# Reading a helical binder against a bacterial membrane protein

The target is a putative membrane protein from the bacterial family Hymenobacteraceae, and the sequence shown may be only one domain of it. Nothing here was measured in a laboratory: the structures and the binding effects are all computational predictions.

Target sequence: MIRKFTVYMASALLLLGSTSCGGDDSIEQAAAQSVEQFEAAGVQGMKNDALFIAEATSANMLQVQLGDLALERAVSPEVKEMAQDMSTGHRRVMEDLQDVAVQGEFVVPNELGSSHQKVYNEVSGETGIGFDLAYIKRIREEHNRLLKRYEDMAENAINMDVKQFASKQLPLLRQHLQKAEALEDRLGSI

The binding site combines helices with a loop. One helical stretch offers Gln33 and Gln37, another Thr57, Met61 and Gln65, and a third runs from Arg91 to Gln103. The loop from Glu105 to Leu112 follows, and then a helix carrying Gln117 and Tyr120. The surface is mixed: greasy patches around Met61 and Val102, acidic spots at Asp99 and Glu111, and many amides.

The binder is a small three-helix protein of 66 residues.

Starting binder sequence: QSQAERERLRRDFLQLRVDYLVGKFERTRDRGWARRALRVLQRSMGGDAVGRAHVREYMRRVEALL

Computed backbone of the complex, before any changes:
């Protein structure tokens, strides 16, 4: 047990030096670390790309975790079917995102950002049909935000791999948004 | 419990990321993927005792692959 610190000396120094200097949110911290590393390497102008990659990592993990929760807890078969689509689709997005993050040397968060954690808690606090309604509403709202953000980055990202990643995901995000809107309308009519 | 569920979410998040990075190393033999996985694991040592034990075990397995 104690011997493991000799193996971790370089890694432990990184952890010891990770005292927060500003905002405590995991998304903001990851983005700030990326910018710091880019600027130390002489690369400027990457703040928006760094923030996007950190935001996208947290947002995609939220969709995976909400989808897995809904597979267990949703009452409606249609909601369970959507939950499966969300979990599967956003796991694939996460794979692409991790490739971009490694190749571009972006730092990403190790836990949900606080706003995403709040969404998870709100949905997980519901039961029965209330769960189904909360889940569908929140994934619709989140996909609306994601689609707008990804459209912007598909046009305006500085890093070409970030731009291509954002562009690649647009059809999935549009499909998810349309499905969520349709299901919300049907559930809201009962 | 909100705190216990937050710790579970952190462990699941960690497992998803590290499993992918390790798989990428195994398929490509590019040690950069494994080193990234170790950095992710090291950053996650702040959890509860159960979480720390899982992280240490996973780190040993990744190090053995290198």
């Amino acid at each position: 047990m104690i011997r493991k610190f000799t193996v971790y000396m370089a890694s432990a120094l990184l952890l010891l030096g990770s005292t927060s200097c500003g905002g405590d949110d995991s998304i903001e911290q990851a983005a700030a670390q990326s910018v710091e590393q880019f600027e130390a390497a002489g690369v400027q102008g990457m703040k928006n790309d760094a923030l996007f990659i950190a935001e996208a990592t947290s947002a995609n993990m939220l969709q995976v975790q909400l989808g897995d929760l809904a597979l267990e807890r949703a009452v409606s078969p249609e909601v369970k079917e959507m939950a499966q689509d969300m979990s599967t689709g956003h796991r694939r997005v996460m794979e692409d995102l991790q490739d971009v993050a490694v190749q571009g040397e972006f730092v990403v968060p190790n836990e949900l950002g606080s706003s995403h954690q709040k969404v998870y808690n709100e949905v997980s606090g519901e039961t029965g049909i209330g769960f189904d309604l909360a889940y569908i509403k929140r994934i619709r709202e989140e996909h609306n935000r994601l689609l707008k953000r990804y459209e912007d980055m598909a046009e305006n990202a500085i890093n070409m791999d970030v731009k291509q990643f954002a562009s690649k995901q647009l059809p999935l995000l549009r499909q998810h948004l349309q499905k969520a809107e349709a299901l919300e309308d049907r559930l809201g009519s009962i | 419990q909100s705190q216990a569920e937050r710790e579970r979410l952190r462990r699941d998040f960690l497992q998803l990321r590290v499993d992918y990075l390790v798989g990428k190393f195994e398929r490509t033999r590019d040690r950069g993927w494994a080193r990234r996985a170790l950095r992710v694991l090291q950053r996650s040592m702040g959890g509860d005792a159960v979480g720390r034990a899982h992280v240490r075990e996973y780190m040993r397995r990744v190090e053995a692959l290198l």

Its first helix does most of the work, from Glu5 to Lys24, while Trp33 and Arg36 on the second helix reach Val102. This is the first working design. Each mutant below changes the working design of its moment.

## 1. p.Glu5Leu, p.Phe13Leu and p.Gln42Leu

In the working design, Glu5 hydrogen-bonds to the target's Tyr120. Phe13 lies against the target's Thr57, Met61, Asn110, Glu111 and Leu112, and Gln42 only grazes Ser11. Does swapping all three for leucine reduce binding to the target?

Yes, it is predicted to reduce it, and the working design stays as it was. The model does not settle on a trustworthy pose, so the new contacts are unknown. Leucine cannot hydrogen-bond through its side chain, so the link from Glu5 to Tyr120 is probably lost, but the three mutations can't be told apart here.

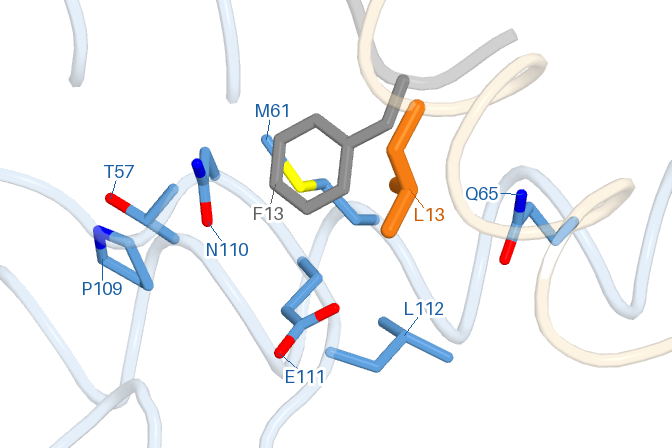
Close-up of p.Phe13Leu, with the old side chain in gray, the new one in orange and the target's Thr57, Met61, Gln65, Pro109, Asn110, Glu111 and Leu112 in blue. Only one of the repeated predictions is pictured each time, with dashes for its possible hydrogen bonds; the discussion ignores those that don't recur across predictions.

## 2. p.Arg6Ser and p.Gln42Asn

Arg6, near the start of helix 1, forms a salt bridge with the target's Glu111. Gln42, on helix 2, again has only a glancing contact with Ser11. Would this pair of mutations strengthen how the binder grips the target?

No, the mutant is predicted to weaken the grip, and neither mutation is kept. Its pose is too uncertain to read contacts from. Serine has no charge to pair with Glu111, which may be the cost, although p.Gln42Asn came along with it.

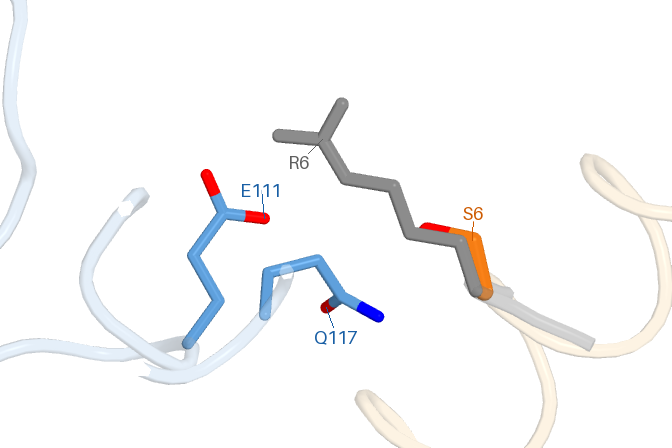
Close-up of p.Arg6Ser, showing the target's Glu111 and Gln117.

## 3. p.Phe13Asn, p.Val40Thr and p.Met59Leu

Phe13 returns, this time facing a polar replacement. Val40 on helix 2 has a slight contact with the target's Asn110, and Met59 on helix 3 has no steady contact with the target. Which better describes this mutant: a stronger binder than the working design, or a weaker one?

A weaker one, by prediction, so the working design is unchanged. Again no reliable pose emerges. Asparagine is smaller and more polar than phenylalanine, and is likely a poor partner for Met61 and its greasy surroundings. The other two mutations may also contribute.

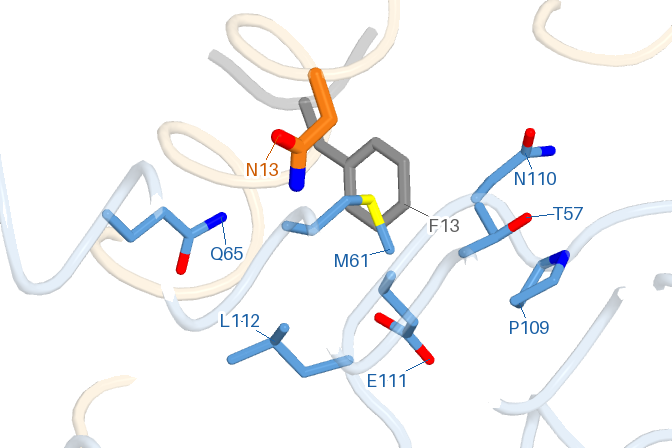
Close-up of p.Phe13Asn, showing the target's Thr57, Met61, Gln65, Pro109, Asn110, Glu111 and Leu112.

## 4. p.Arg8Phe, p.Lys24Phe and p.Glu63Met

Lys24, toward the end of helix 1, forms a salt bridge with the target's Asp99. Arg8 has no steady contact with the target, and Glu63 on helix 3 merely brushes Val7 and Tyr8. Would you expect these mutations to loosen the binder's hold on the target?

Yes, the hold is predicted to loosen, and all three are dropped. The mutant's contacts can't be read with confidence. Phenylalanine carries no positive charge to answer Asp99, a plausible reason for the loss, but the trial does not isolate it.

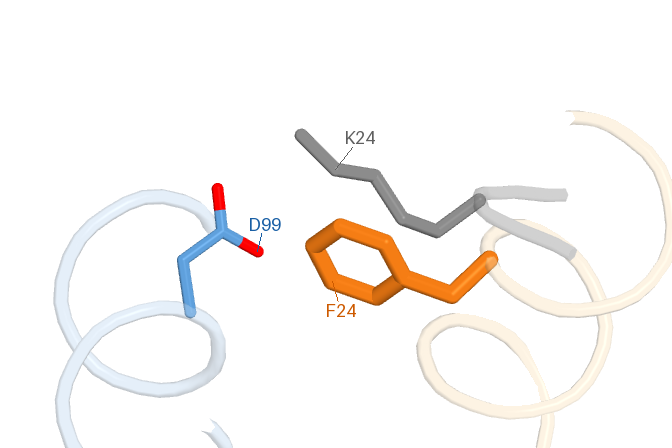
Close-up of p.Lys24Phe, showing the target's Asp99.

## 5. p.Gln42Lys

Here Gln42 changes alone. It sits on helix 2, with that same faint contact to the target's Ser11. What is a lysine likely to do to binding?

Likely nothing: the mutant is predicted to bind about as well as the working design, which stays in place. Lys42 makes no steady contact with the target. With so little contact there to begin with, the site probably asks little of this position.

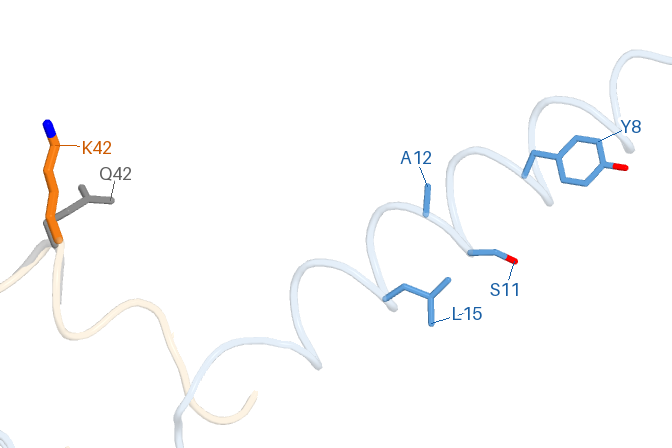
Close-up of p.Gln42Lys, showing the target's Tyr8, Ser11, Ala12 and Leu15.

## 6. p.Leu9Val

Leu9 sits on helix 1 against the target's Gln65 and Tyr120, and its backbone hydrogen-bonds to Gln65. Valine is also hydrophobic, but shorter. Briefly: p.Leu9Val and binding?

It impairs binding, according to the prediction, and Leu9 stays. No dependable pose shows what Val9 touches. Its shorter side chain may cover Gln65 and Tyr120 less well.

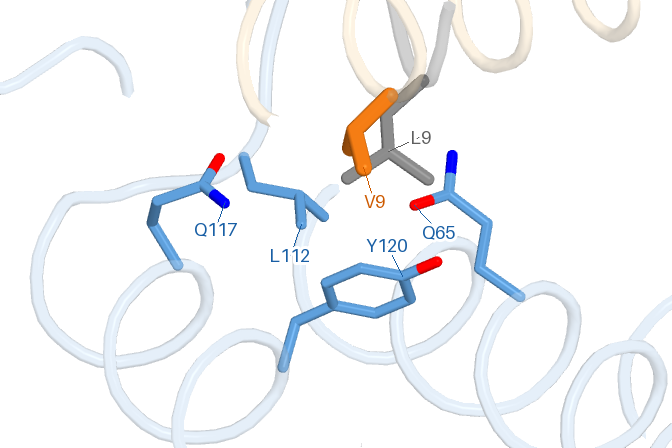
Close-up of p.Leu9Val, showing the target's Gln65, Leu112, Gln117 and Tyr120.

## 7. p.Leu9Trp

Now the same residue, with the same contacts to Gln65 and Tyr120, grows instead of shrinking. Does p.Leu9Trp reduce binding to the target?

Yes, it is predicted to reduce it, and Leu9 remains in the working design. The pose is once more unreliable. Tryptophan's bulky, rigid ring system may be hard to fit here, though no contacts are available to confirm that.

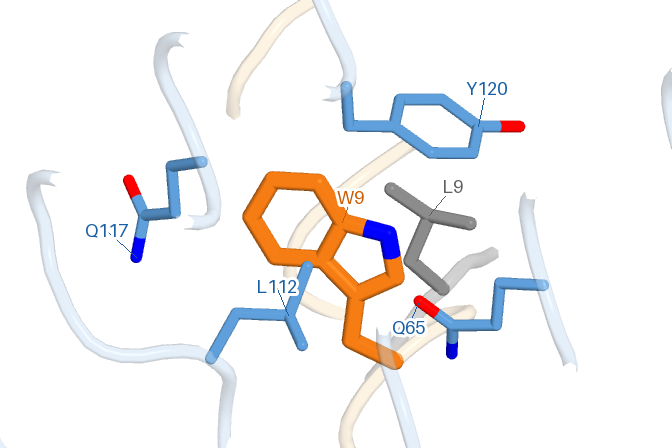
Close-up of p.Leu9Trp, showing the target's Gln65, Leu112, Gln117 and Tyr120.

## 8. p.Leu9Arg, p.Leu16Phe and p.Glu63Ala

Leu9 still rests on the target's Gln65 and Tyr120. Leu16, farther along helix 1, lies against Met61, and Glu63 has its slight contact with Val7 and Tyr8. Would these three mutations together strengthen how the binder grips the target?

Yes, the mutant is predicted to bind more strongly. All three mutations carry forward into the new working design.

The pose shifts. Arg9 keeps its contact with Gln65 and Tyr120 and adds a hydrogen bond to Gln117. Phe16 touches both Met61 and Met94, while Ala63 has no steady contact. Elsewhere, Asp12 gains a hydrogen bond to Gln65, but Arg17 loses its contacts with Gln98, Pro109 and Asn110. A long polar side chain at position 9 and a larger hydrophobic one at 16 plausibly help, but the gain belongs to the set.

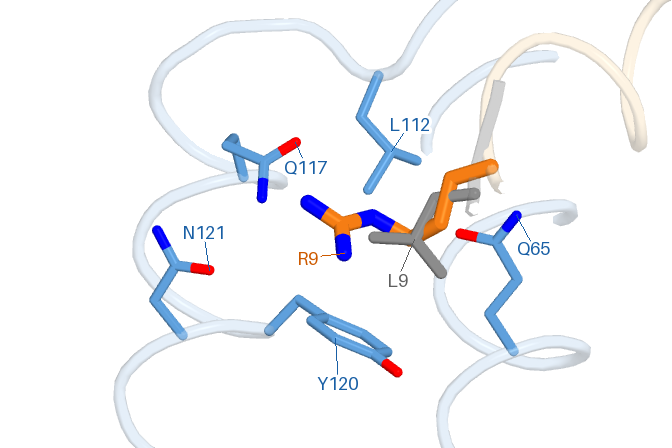
Close-up of p.Leu9Arg, showing the target's Gln65, Leu112, Gln117, Tyr120 and Asn121.

## 9. p.Tyr20Asn

In the new working design, Tyr20 on helix 1 lies against the target's Gln98, Asp99 and Val102, and hydrogen-bonds to Asp99. Asparagine is polar too, but much smaller and without a ring. Which better describes this mutant: a stronger binder than the working design, or a weaker one?

A weaker one, the model predicts, so Tyr20 stays. The pose shifts, and Asn20 touches Glu95 and hydrogen-bonds to Gln98, without the old bond to Asp99. The salt bridge between Arg10 and Glu111 also disappears. The likely reason is that asparagine is too small to replace tyrosine's combination of broad contact and hydrogen bonding.

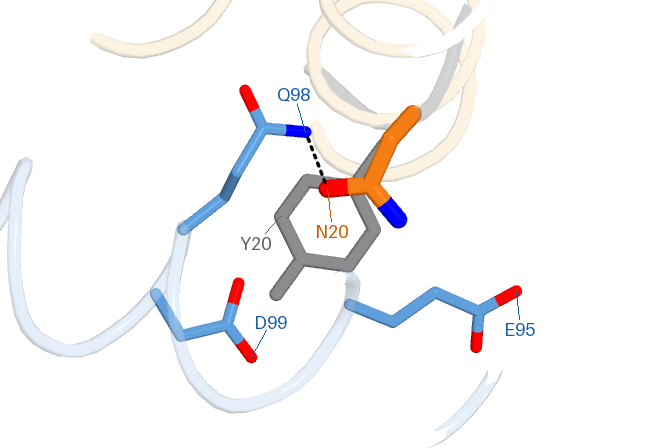
Close-up of p.Tyr20Asn, with the old binder laid onto the new pose and the target's Glu95, Gln98 and Asp99 shown.

## 10. p.Arg17Met and p.Glu26Arg

Arg17 now has only slight contact with the target's Gln98, Val108 and Pro109. Glu26, near the end of helix 1, has no steady contact with the target. Would you expect this pair to loosen the binder's hold?

No, it is predicted to tighten it, and both mutations join the working design. Met17 lies against Gln98, and its backbone hydrogen-bonds to the same residue. Arg26 touches nothing steadily. The pose shifts too: Arg9 gains a hydrogen bond to Gln65 and Tyr20 reaches Glu95, while Phe13 gives up Pro109 and Leu112. An uncharged, flexible side chain may suit the surface at Gln98, but p.Glu26Arg could share the credit.

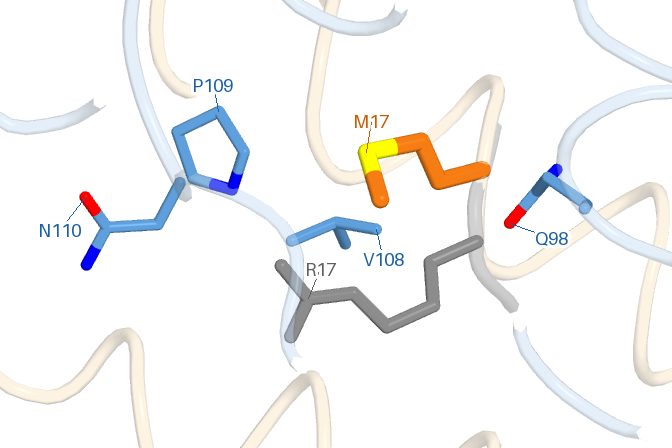
Close-up of p.Arg17Met, showing the target's Gln98, Val108, Pro109 and Asn110.

## 11. p.Ser2Gln, p.Arg31Leu and p.Trp33Phe

Trp33, at the start of helix 2, lies against the target's Asp99 and Val102. Ser2 and Arg31 have no steady contact with the target. What are these three mutations likely to do to binding?

Likely nothing; predicted binding is about the same, and the working design keeps its original residues. Phe33 holds on to both Asp99 and Val102, Gln2 just reaches Asn121, and Leu31 stays clear of the target. Both residues at position 33 are large and aromatic, which may be why the exchange is tolerated.

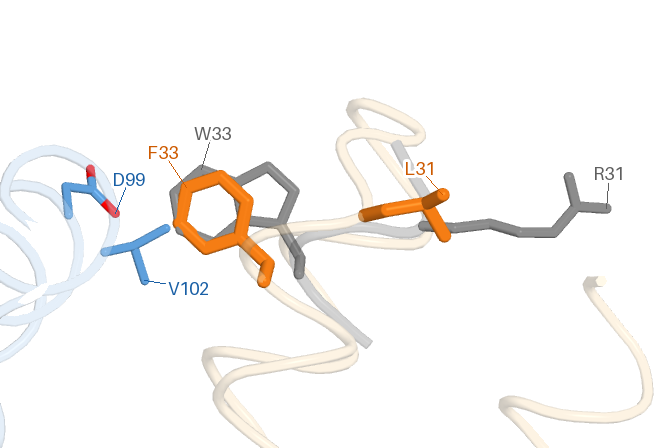
Close-up of p.Trp33Phe and p.Arg31Leu, showing the target's Asp99 and Val102.

## 12. p.Thr28Ile

Thr28 sits near the end of helix 1 and has no steady contact with the target. Isoleucine is similar in size but more hydrophobic. Briefly: p.Thr28Ile and binding?

It improves binding, and by a large margin, in the prediction. Ile28 enters the working design.

Yet Ile28 does not steadily touch the target either. What changes is the pose: Leu14 now meets Asn110, Lys24 lies against Asp99 and Arg36 against Gln103, while Trp33 lets go of Asp99 and Arg43 loses a hydrogen bond to Gln33. The effect seems indirect, and the contacts do not explain its size.

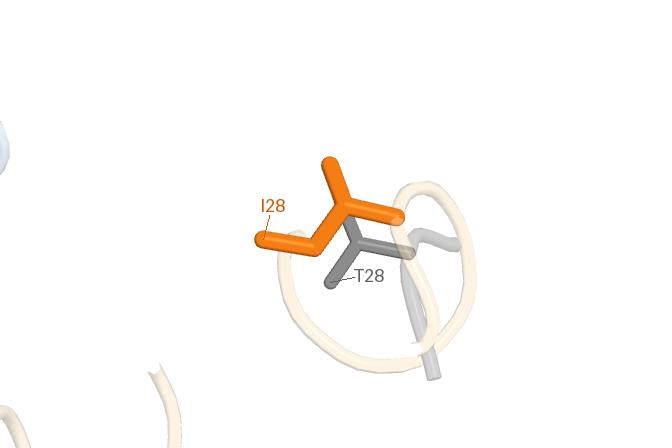
Close-up of p.Thr28Ile, where no target residue is close enough to be drawn.

## 13. p.Arg9Glu

Arg9 hydrogen-bonds to the target's Gln65 and Gln117 and lies against Gln65 and Tyr120. Glutamate reverses its charge. Does that reduce binding to the target?

No, binding is predicted to hold, at about the same level, and Arg9 stays in the working design. Glu9 keeps only its contact with Gln65. Gln1 now reaches Gln117 and Tyr120, whereas Arg6 loses its salt bridge with Glu111. Positive charge is apparently not essential at position 9, perhaps because its main partners are neutral.

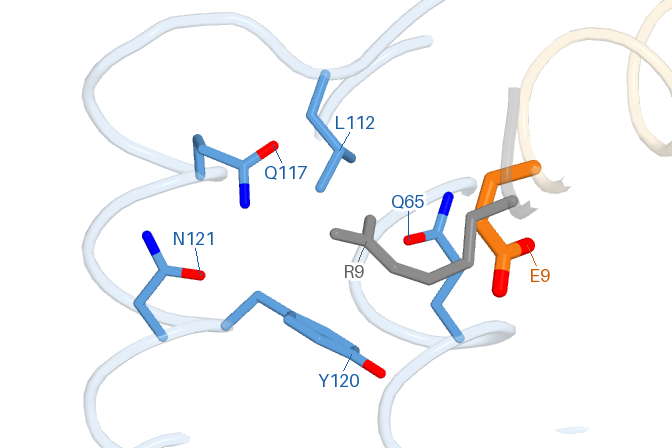
Close-up of p.Arg9Glu, showing the target's Gln65, Leu112, Gln117, Tyr120 and Asn121.

## 14. p.Met17His

Met17 lies against the target's Gln98. Histidine could do the same and offer a hydrogen bond as well. Would it strengthen how the binder grips the target?

No, predicted binding stays roughly where it was, and Met17 is kept. His17 does rest on Gln98 and hydrogen-bond to it. Nearby, Phe13 gains Leu112 and Phe16 gains Gln98, but the backbone of Ser44 loses its hydrogen bond to Asn110. Either side chain can evidently cover Gln98, and the extra polar contact brings no clear predicted benefit.

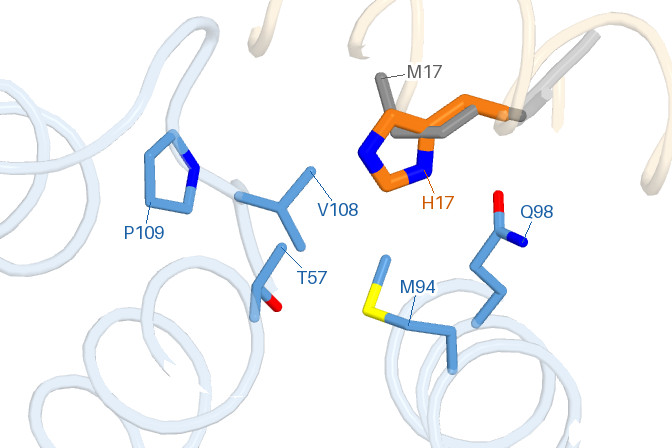
Close-up of p.Met17His, showing the target's Thr57, Met94, Gln98, Val108 and Pro109.

## 15. p.Phe13Leu, p.Arg43Lys and p.Gly46Leu

Phe13 lies against the target's Thr57, Met61, Met94, Asn110 and Glu111. Arg43 on helix 2 touches Gln37 and Val107 and forms a salt bridge with Glu105, and Gly46 barely meets Asn110. Which better describes this mutant: a stronger binder than the working design, or a weaker one?

Neither; it is predicted to bind about equally well, so the working design stands. Leu13 settles against Met61, Val64, Gln65 and Met94. Lys43 keeps Gln37 and Val107, with a hydrogen bond to Gln37, but not the salt bridge. Leu46 has no steady contact. Leucine is still hydrophobic, which probably lets it serve beside the two methionines.

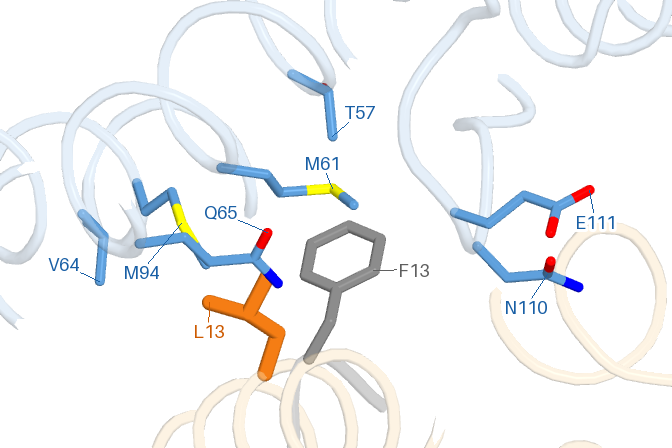
Close-up of p.Phe13Leu, showing the target's Thr57, Met61, Val64, Gln65, Met94, Asn110 and Glu111.

## The best design

The overall best is the working design that gained p.Thr28Ile. It differs from the start by p.Leu9Arg, p.Leu16Phe, p.Arg17Met, p.Glu26Arg, p.Thr28Ile and p.Glu63Ala, and is predicted to bind far better than the start.

Final binder sequence: QSQAERERRRRDFLQFMVDYLVGKFRRIRDRGWARRALRVLQRSMGGDAVGRAHVREYMRRVAALL

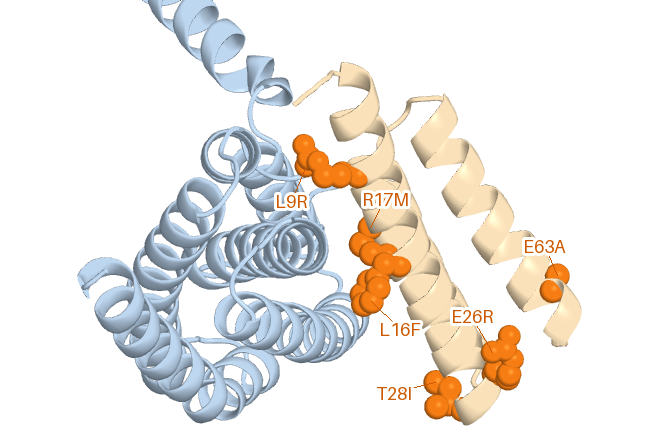
The whole final complex, with the target in pale blue, the binder in pale orange and the side chains that differ from the start as orange spheres.

## What this target wants from a binder

The predictions favor a first helix that alternates greasy and polar contacts. Position 13 wants a hydrophobic side chain near Met61: phenylalanine serves throughout, leucine fares differently in different sets, and asparagine appears only in a weaker one. Phenylalanine at 16 meets Arg91 and Met94, though its benefit was never isolated. Position 17 accepts methionine or histidine over Gln98.

Tyr20 has the clearest case: asparagine alone weakens predicted binding. At position 9, arginine and glutamate both work in the later design, while valine and tryptophan each hurt the starting one. Arg6 and Lys24 suit the acidic Glu111 and Asp99, but their replacements were tested only alongside other mutations, and Arg6 can lose its salt bridge without a predicted loss.

On helix 2, a large aromatic at 33 covers Val102, and Arg39 and Arg43 pair with Glu105, although lysine at 43 is tolerated in a set. Position 42 accepts lysine freely.

So avoid shrinking Tyr20, be wary of polar residues at 13, and don't strip positive charge facing Asp99 or Glu111 without testing it alone. Look beyond the interface as well: isoleucine at 28 brings a large predicted gain without touching the target.